# Varying a minibinder against a glyoxalase-family protein

The target is a glyoxalase/fosfomycin resistance/dioxygenase domain-containing protein.

Target sequence: MGTAGPDRSRDGPHRGAVPRDGKEPVVTAKAVTHLNFRGDAREALTFYRAAFGGDLTVVTYKDAGDVRDPAAADQVMFGQVSTADGPSVMAYDVPSDLPYHQGENAFFVSVRGETTEEITAYWERLAEDATVLRPLGAAPWAPLYGMLRDRFGVTWVLDVVSEYNA

Starting binder sequence: SKETEEILRKSLKAMAKAVAEQEKKGKKTKDFVDGFMAQLEYLYLLYNPGETEEFHKIIKRLL

The two are predicted to dock like this:
Amino acid sequence: MGTAGPDRSRDGPHRGAVPRDGKEPVVTAKAVTHLNFRGDAREALTFYRAAFGGDLTVVTYKDAGDVRDPAAADQVMFGQVSTADGPSVMAYDVPSDLPYHQGENAFFVSVRGETTEEITAYWERLAEDATVLRPLGAAPWAPLYGMLRDRFGVTWVLDVVSEYNA
Amino acid sequence: SKETEEILRKSLKAMAKAVAEQEKKGKKTKDFVDGFMAQLEYLYLLYNPGETEEFHKIIKRLL
Repeated sequence: MGTAGPDRSRDGPHRGAVPRDGKEPVVTAKAVTHLNFRGDAREALTFYRAAFGGDLTVVTYKDAGDVRDPAAADQVMFGQVSTADGPSVMAYDVPSDLPYHQGENAFFVSVRGETTEEITAYWERLAEDATVLRPLGAAPWAPLYGMLRDRFGVTWVLDVVSEYNA
Repeated sequence: SKETEEILRKSLKAMAKAVAEQEKKGKKTKDFVDGFMAQLEYLYLLYNPGETEEFHKIIKRLL
């Protein structure tokens, strides 16, 4: 007595199936990049705002009333570049009495967009004084792809996602 | 301490000022507030290990 191991005959009916929209779970979680520095956070956030657009907001240690090192009073206690639908970045300056080591190759930040125009614009701004690891151009898996380490030591991977439904 | 609570009060005032400026521009501020508060708590606990409940008590009183 054979079991149901052969091909499924459910494919015999040849009409298109009715889509089952509305049964998919809602996905609302987002990741937000939080990049930390040792004194460079304002300059870095200003640079990222120039690259991505949006609004820069900074609260310094002086603003917060928490100045432990007078030389660092104007350093960033917390800051953010916020965009409506594009990349956003948070950052702070790690106080001098705490350990800080940015590291090398520990992480990359990927920026993936839908159009060549958008990604090229971000790339051109990020590439200022950068080390280009992979020049921006076509790749077998993406119409546009590039990789650079910016002047603050952050490695970015930029690409255009396929308009084809992956 | 009173000094610690005064720092937290000034920090919250600075956050409220930054939020008000963004809201005048019609911008959403929830991500900024949540990030700021997480940062404030992280820094507080680095200098005051184990005092999570005290931090939350102070924040509740100041908000």

All structures and binding changes described here were computed by a model, not measured.

## 1. Positions 32, 40, 43 and 47

The first variant changed the binder's F to W at position 32, L to E at 40, L to R at 43 and Y to F at 47, and the modelled interaction became much weaker. It could not be placed reliably on the target.

In the starting design, these second-helix residues covered a long strip: F32 lay against target T57, F78 and Q80, both leucines touched target M77, and Y47 hydrogen-bonded to target D97. Putting charges beside a methionine and removing the bonding hydroxyl were both plausible costs. The starting design was kept.

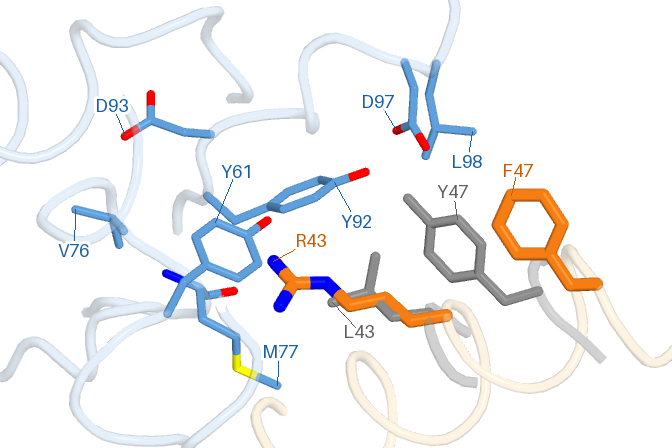
Y to F at 47 and L to R at 43 are laid onto the earlier design's pose near target M77, Y92 and D97, with old side chains gray, new ones orange and target residues blue. Here and below, any dashes link polar atoms that lie close in one sampled model; the text counts only contacts that most of the models share.

## 2. Positions 11 and 36

Substituting S to M at position 11 and F to L at 36 was predicted to destabilize the complex severely, leaving no trustworthy binding arrangement.

Binder S11, in the first helix, had hydrogen-bonded to the backbone of target A64, while F36, in the second, rested on target V59, M77 and F78. Methionine lacks serine's hydroxyl, and leucine offers less surface than a phenyl ring, so either could have been responsible.

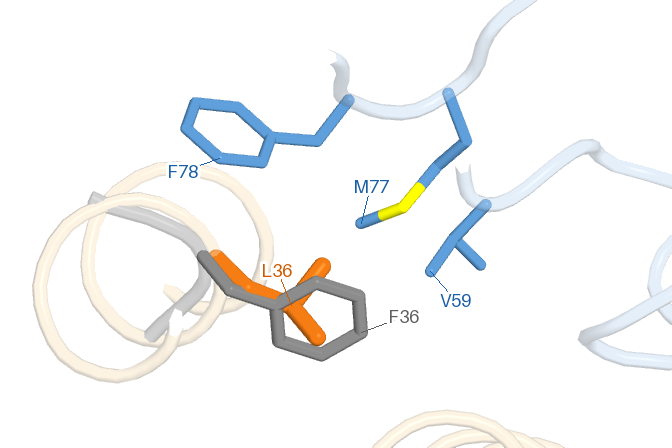
F to L at position 36 is shown with target V59, M77 and F78.

## 3. Positions 7 and 40

A variant with I to E at position 7 and L to A at 40 was expected to reduce affinity. Its position on the target was uncertain.

Binder I7 had sat against target D66, so glutamate there may have brought like charges together. Alanine also shortened the side chain that had reached target M77. Neither substitution was retained.

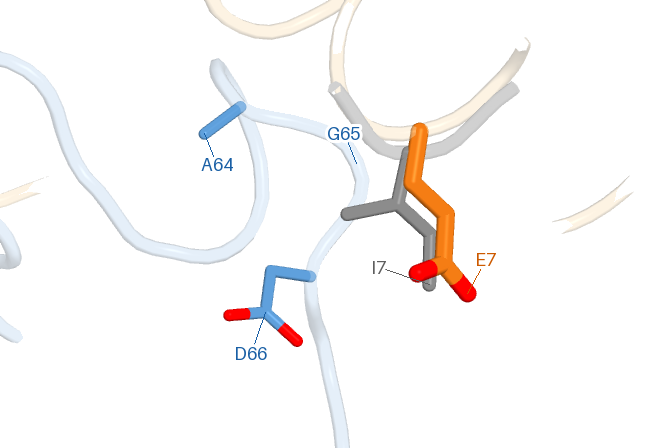
I to E at position 7 appears beside target A64, G65 and D66.

## 4. Position 7

With I to T at position 7 alone, the modelled interaction was essentially unchanged.

Threonine touched target D66 just as isoleucine had. Both are branched close to the backbone and uncharged, which suggested that this contact did not need a fully hydrophobic side chain. The starting sequence remained the best design so far.

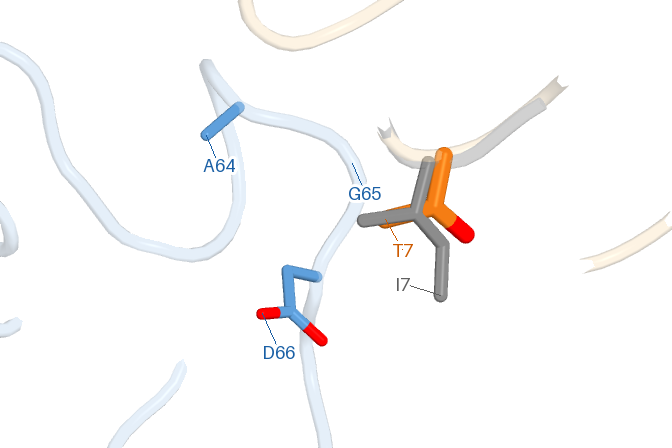
I to T at position 7 is drawn with target A64, G65 and D66.

## 5. Positions 36 and 40

Changing F to H at position 36 and L to A at 40 weakened the modelled interaction, and the binder's placement became unreliable.

Both original residues had touched target M77. Histidine keeps a ring, but a smaller, more polar one that probably suited the greasy surface of target V59, M77 and F78 less well. Its effect could not be separated from the alanine's, and both were dropped.

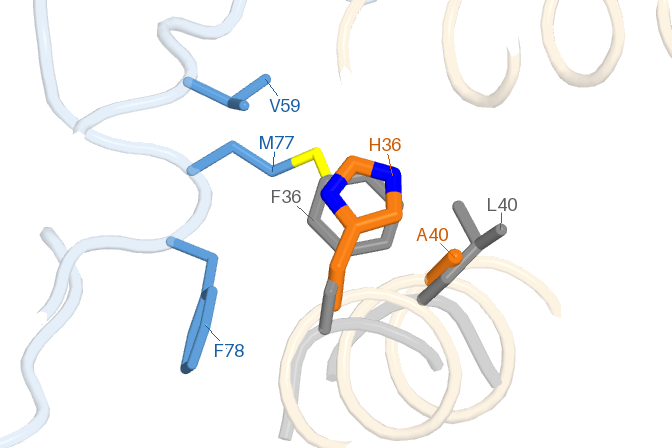
F to H at 36 and L to A at 40 are shown near target V59, M77 and F78.

## 6. Positions 35 and 43

The substitutions G to A at position 35 and L to M at 43 were predicted to destabilize the complex. No dependable binding geometry emerged.

Binder G35 had only grazed target F78 and M90, but even an added methyl group can crowd a spot where a helix passes close. L43 had lain against target M77 and P95, where a more flexible methionine may have fitted less well. The variant was set aside.

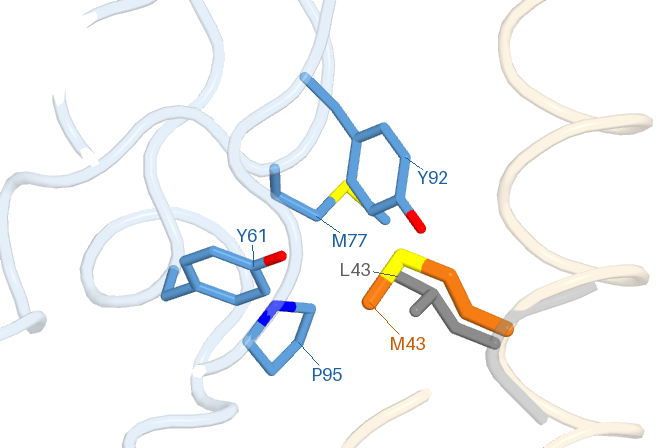
L to M at position 43 is shown among target Y61, M77, Y92 and P95.

## 7. Position 27

Replacing K with L at position 27 was expected to enhance affinity.

In the loop between the binder's helices, K27 had formed a salt bridge with target D55. Leucine gave that up but stayed against D55, and binder Q22 gained a hydrogen bond to target Q80. Salt bridges near solvent often contribute little, since both charges must shed water to pair, and leucine may have let this region settle more favorably. This variant became the best design so far.

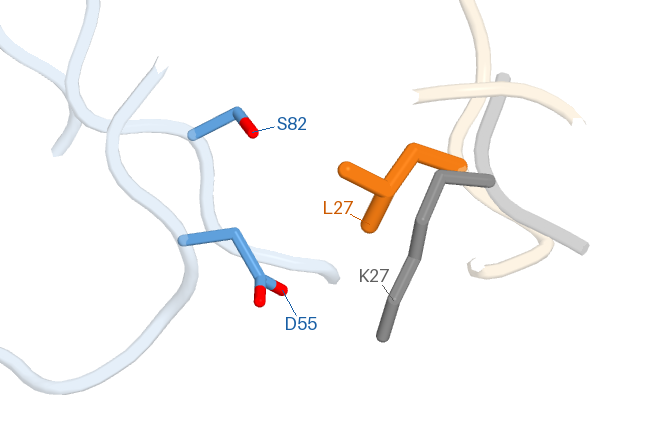
K to L at position 27 is drawn beside target D55 and S82.

## 8. Positions 36 and 47

With F to T at position 36 and Y to T at 47, the modelled interaction weakened sharply, and the model could not settle on a placement.

Binder F36 had covered the hydrophobic patch around target M77, and Y47 had reached target R68 and D97. Threonine has a hydroxyl, but was probably too short to replace tyrosine's bond to D97 or to fill either ring's space. The L27 design stayed in place.

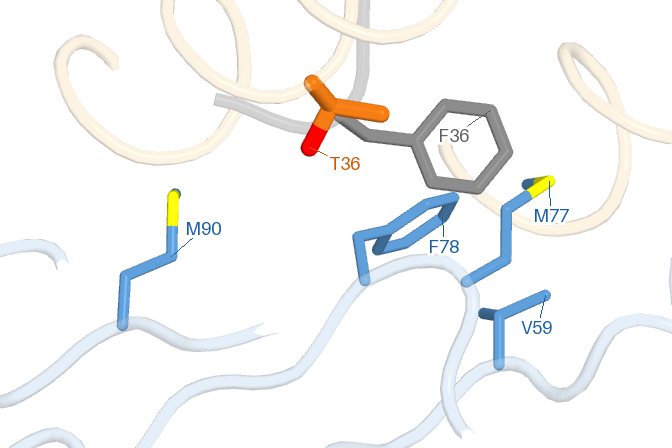
F to T at position 36 appears with target V59, M77, F78 and M90.

## 9. Positions 31 and 46

Together, D to E at position 31 and L to Q at 46 were predicted to stabilize the complex greatly.

The direct contacts did little to explain this. Binder E31 skimmed target Q80 and M90 as aspartate had, and Q46 met target L98 as leucine had. Elsewhere, binder Q22 settled against target T57 and Y47 against target L98, hinting at a snugger overall fit. Glutamate also favors helices more than aspartate does, though neither substitution could be credited alone. Both were carried forward.

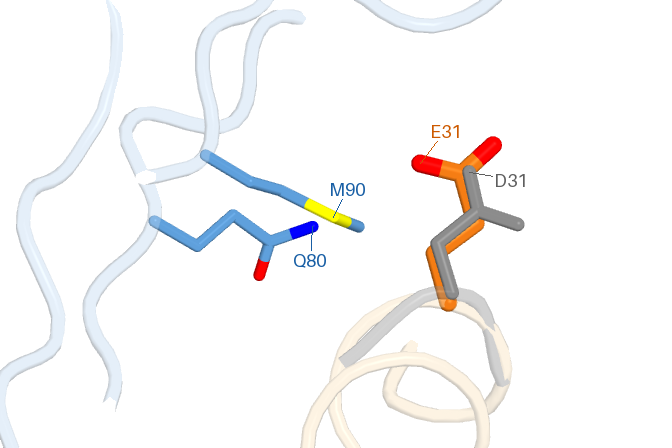
D to E at position 31 is shown near target Q80 and M90.

## 10. Positions 3, 7, 40 and 42

This variant combined E to I at position 3, I to T at 7, L to A at 40 and Y to F at 42, and the modelled interaction grew stronger.

Binder E3 had made no lasting contact, whereas I3 brushed target D66 and R68, and binder S1 gained hydrogen bonds to R68. Removing a negative charge near D66 may have helped the binder's N-terminus approach. T7 still met D66, A40 kept only a faint contact with target M77, and F42, like tyrosine, grazed target Y92.

Alanine at 40 was evidently tolerable here, casting more suspicion on its partner substitutions in variants 3 and 5. All four changes entered the best design so far.

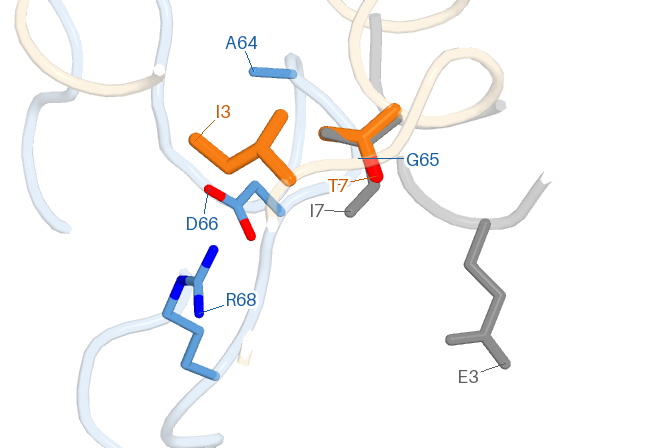
I to T at 7 and E to I at 3 are drawn with target A64, G65, D66 and R68.

## 11. Positions 2, 35, 36 and 46

Substituting K to Y at position 2, G to V at 35, F to A at 36 and Q to F at 46 was expected to reduce affinity substantially. The predicted arrangement was unreliable.

Alanine removed the ring that had rested on target V59, M77 and F78, while valine added bulk next door, close to target F78 and M90. These seemed likelier causes than the new rings at 2 and 46, where the old residues had met target R68 lightly and L98 more fully. None was kept.

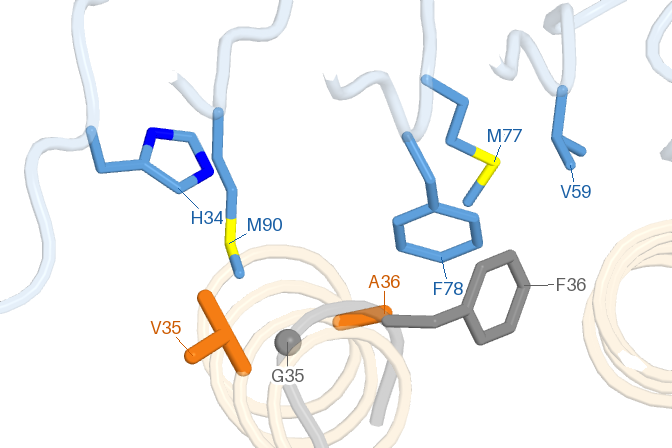
F to A at 36 and G to V at 35 are shown near target V59, M77, F78 and M90.

## 12. Positions 25, 31, 32 and 36

The modelled interaction became far weaker with K to F at position 25, E to I at 31, F to V at 32 and F to M at 36, and no credible placement was found.

Binder K25 and E31 had touched the target only lightly. F32 and F36, a helical turn apart, had both lain on target F78 and neighboring strand residues. Their replacements were still hydrophobic, suggesting that ring size and shape mattered too. The variant was discarded.

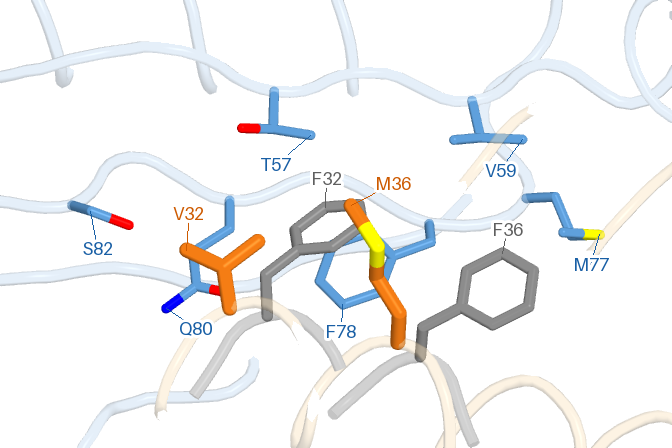
F to M at 36 and F to V at 32 appear with target T57, V59, M77, F78 and Q80.

## 13. Position 14

A single substitution, A to G at position 14, was predicted to destabilize the complex.

Binder A14 had pressed against target D63, while glycine only skimmed D63 and V59. Binder E31 gained a hydrogen bond to target Q80 and contact with M90, and F32 reached target V59, yet these did not compensate. The lost methyl group and glycine's tendency to loosen helices probably outweighed them, and alanine stayed.

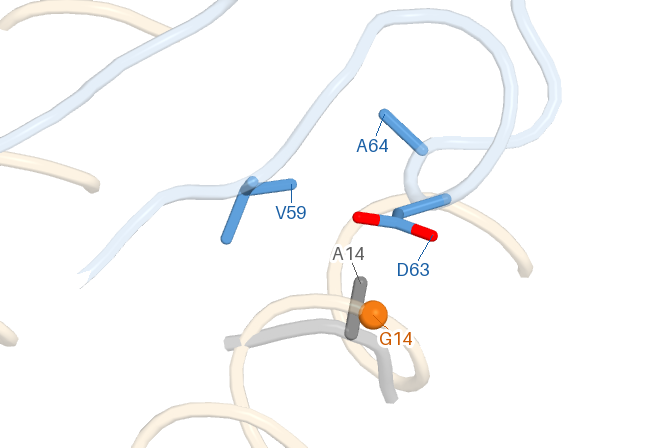
A to G at position 14 is drawn beside target V59, D63 and A64.

## 14. Positions 22, 27, 42 and 46

Changing Q to M at position 22, L to V at 27, F to N at 42 and Q to Y at 46 was expected to reduce affinity.

Binder M22 still lay against target T57 but could not make glutamine's hydrogen bonds to T57 and Q80, the most visible loss. V27 and N42 kept their predecessors' contacts with target D55 and Y92, respectively. Y46 stayed on target L98 and added a hydrogen bond to the backbone of D97, but the combination still fell short and was not adopted.

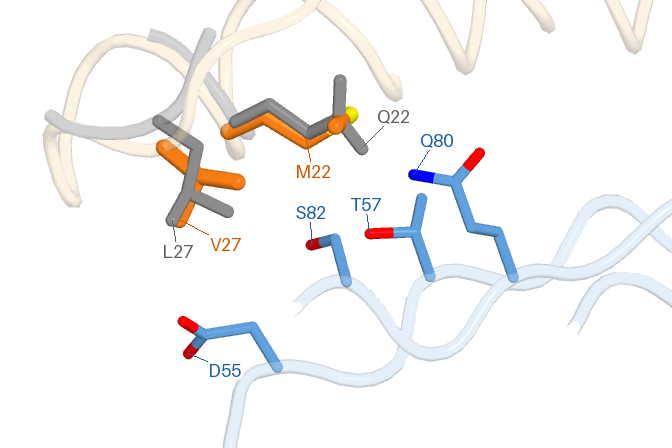
Q to M at 22 and L to V at 27 are shown with target D55, T57, Q80 and S82.

## 15. Positions 32, 36, 39 and 46

With F to V at position 32, F to Y at 36, Q to M at 39 and Q to R at 46, the modelled interaction was much weaker.

Binder V32 no longer reached target Q80, and M39 traded target M77 for H34 while keeping F78 and Y92. Y36 and R46 retained the old contacts, although Y36 brought a hydroxyl to a hydrophobic patch. Binder S11 lost its hydrogen bonds to target A64 and Q22 eased off target T57, suggesting that changes in the second helix had displaced the first. The best design so far was unchanged.

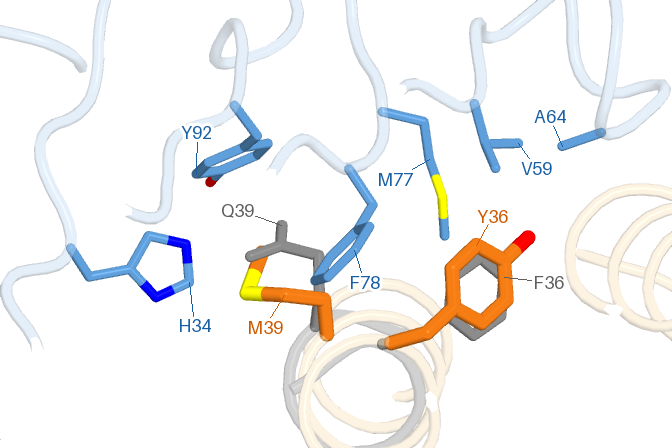
Q to M at 39 and F to Y at 36 are drawn among target H34, V59, M77, F78 and Y92.

## 16. Positions 32 and 36

Substituting F to A at position 32 and F to L at 36 was predicted to destabilize the complex strongly, and the binder could not be positioned with any certainty.

Both rings flanking target F78 were gone, and the smaller side chains presumably left much of the surface from target T57 and Q80 to V59 and M77 uncovered. With nothing else changed, this pointed to the importance of the pair, though not to each one's share. Neither substitution was kept.

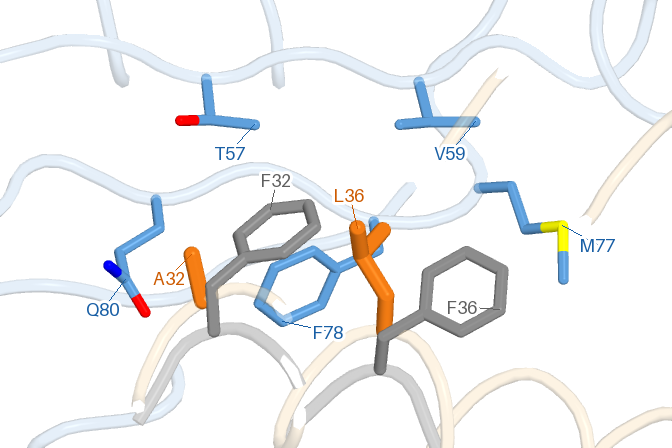
F to L at 36 and F to A at 32 are shown with target T57, V59, M77, F78 and Q80.

## The resulting design

The best design overall was variant 10, which carried I3, T7, L27, E31, A40, F42 and Q46. Its interface was modelled with confidence, and its predicted interaction was much stronger than the starting design's.

Final binder sequence: SKITEETLRKSLKAMAKAVAEQEKKGLKTKEFVDGFMAQAEFLYLQYNPGETEEFHKIIKRLL

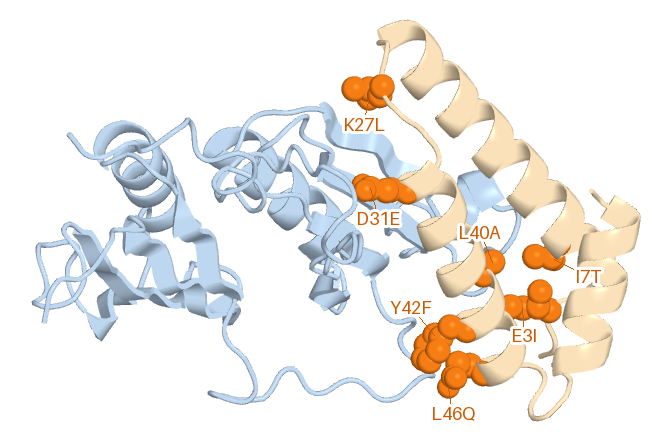
The whole final complex shows the target in pale blue and the binder in pale orange, with side chains that differ from the start as orange spheres.

## What this target wants from a binder

The predictions favor phenylalanines at binder positions 32 and 36, covering the target's strands around V59, M77 and F78. Every variant that replaced either fared worse, although always with more than one substitution. Further along that helix, they favor keeping G35 small, Q39 and L43 against target M77, and tyrosine at 47 to hydrogen-bond with target D97.

On the first helix, the modelled interface relies on S11 bonding to target A64, alanine at 14 against target D63, and glutamine at 22 bonding to target T57 and Q80. Leucine is preferred to lysine at 27, and uncharged residues suit 3 and 7 near target D66. E31 and Q46 are favored as a pair, while position 40 tolerates alanine.

The predictions argue against shrinking the central rings or making them more polar, putting glycine at 14, and probably placing acidic side chains near target D66. They also caution against judging a design by one salt bridge or hydrogen bond, since the overall fit appeared to matter more.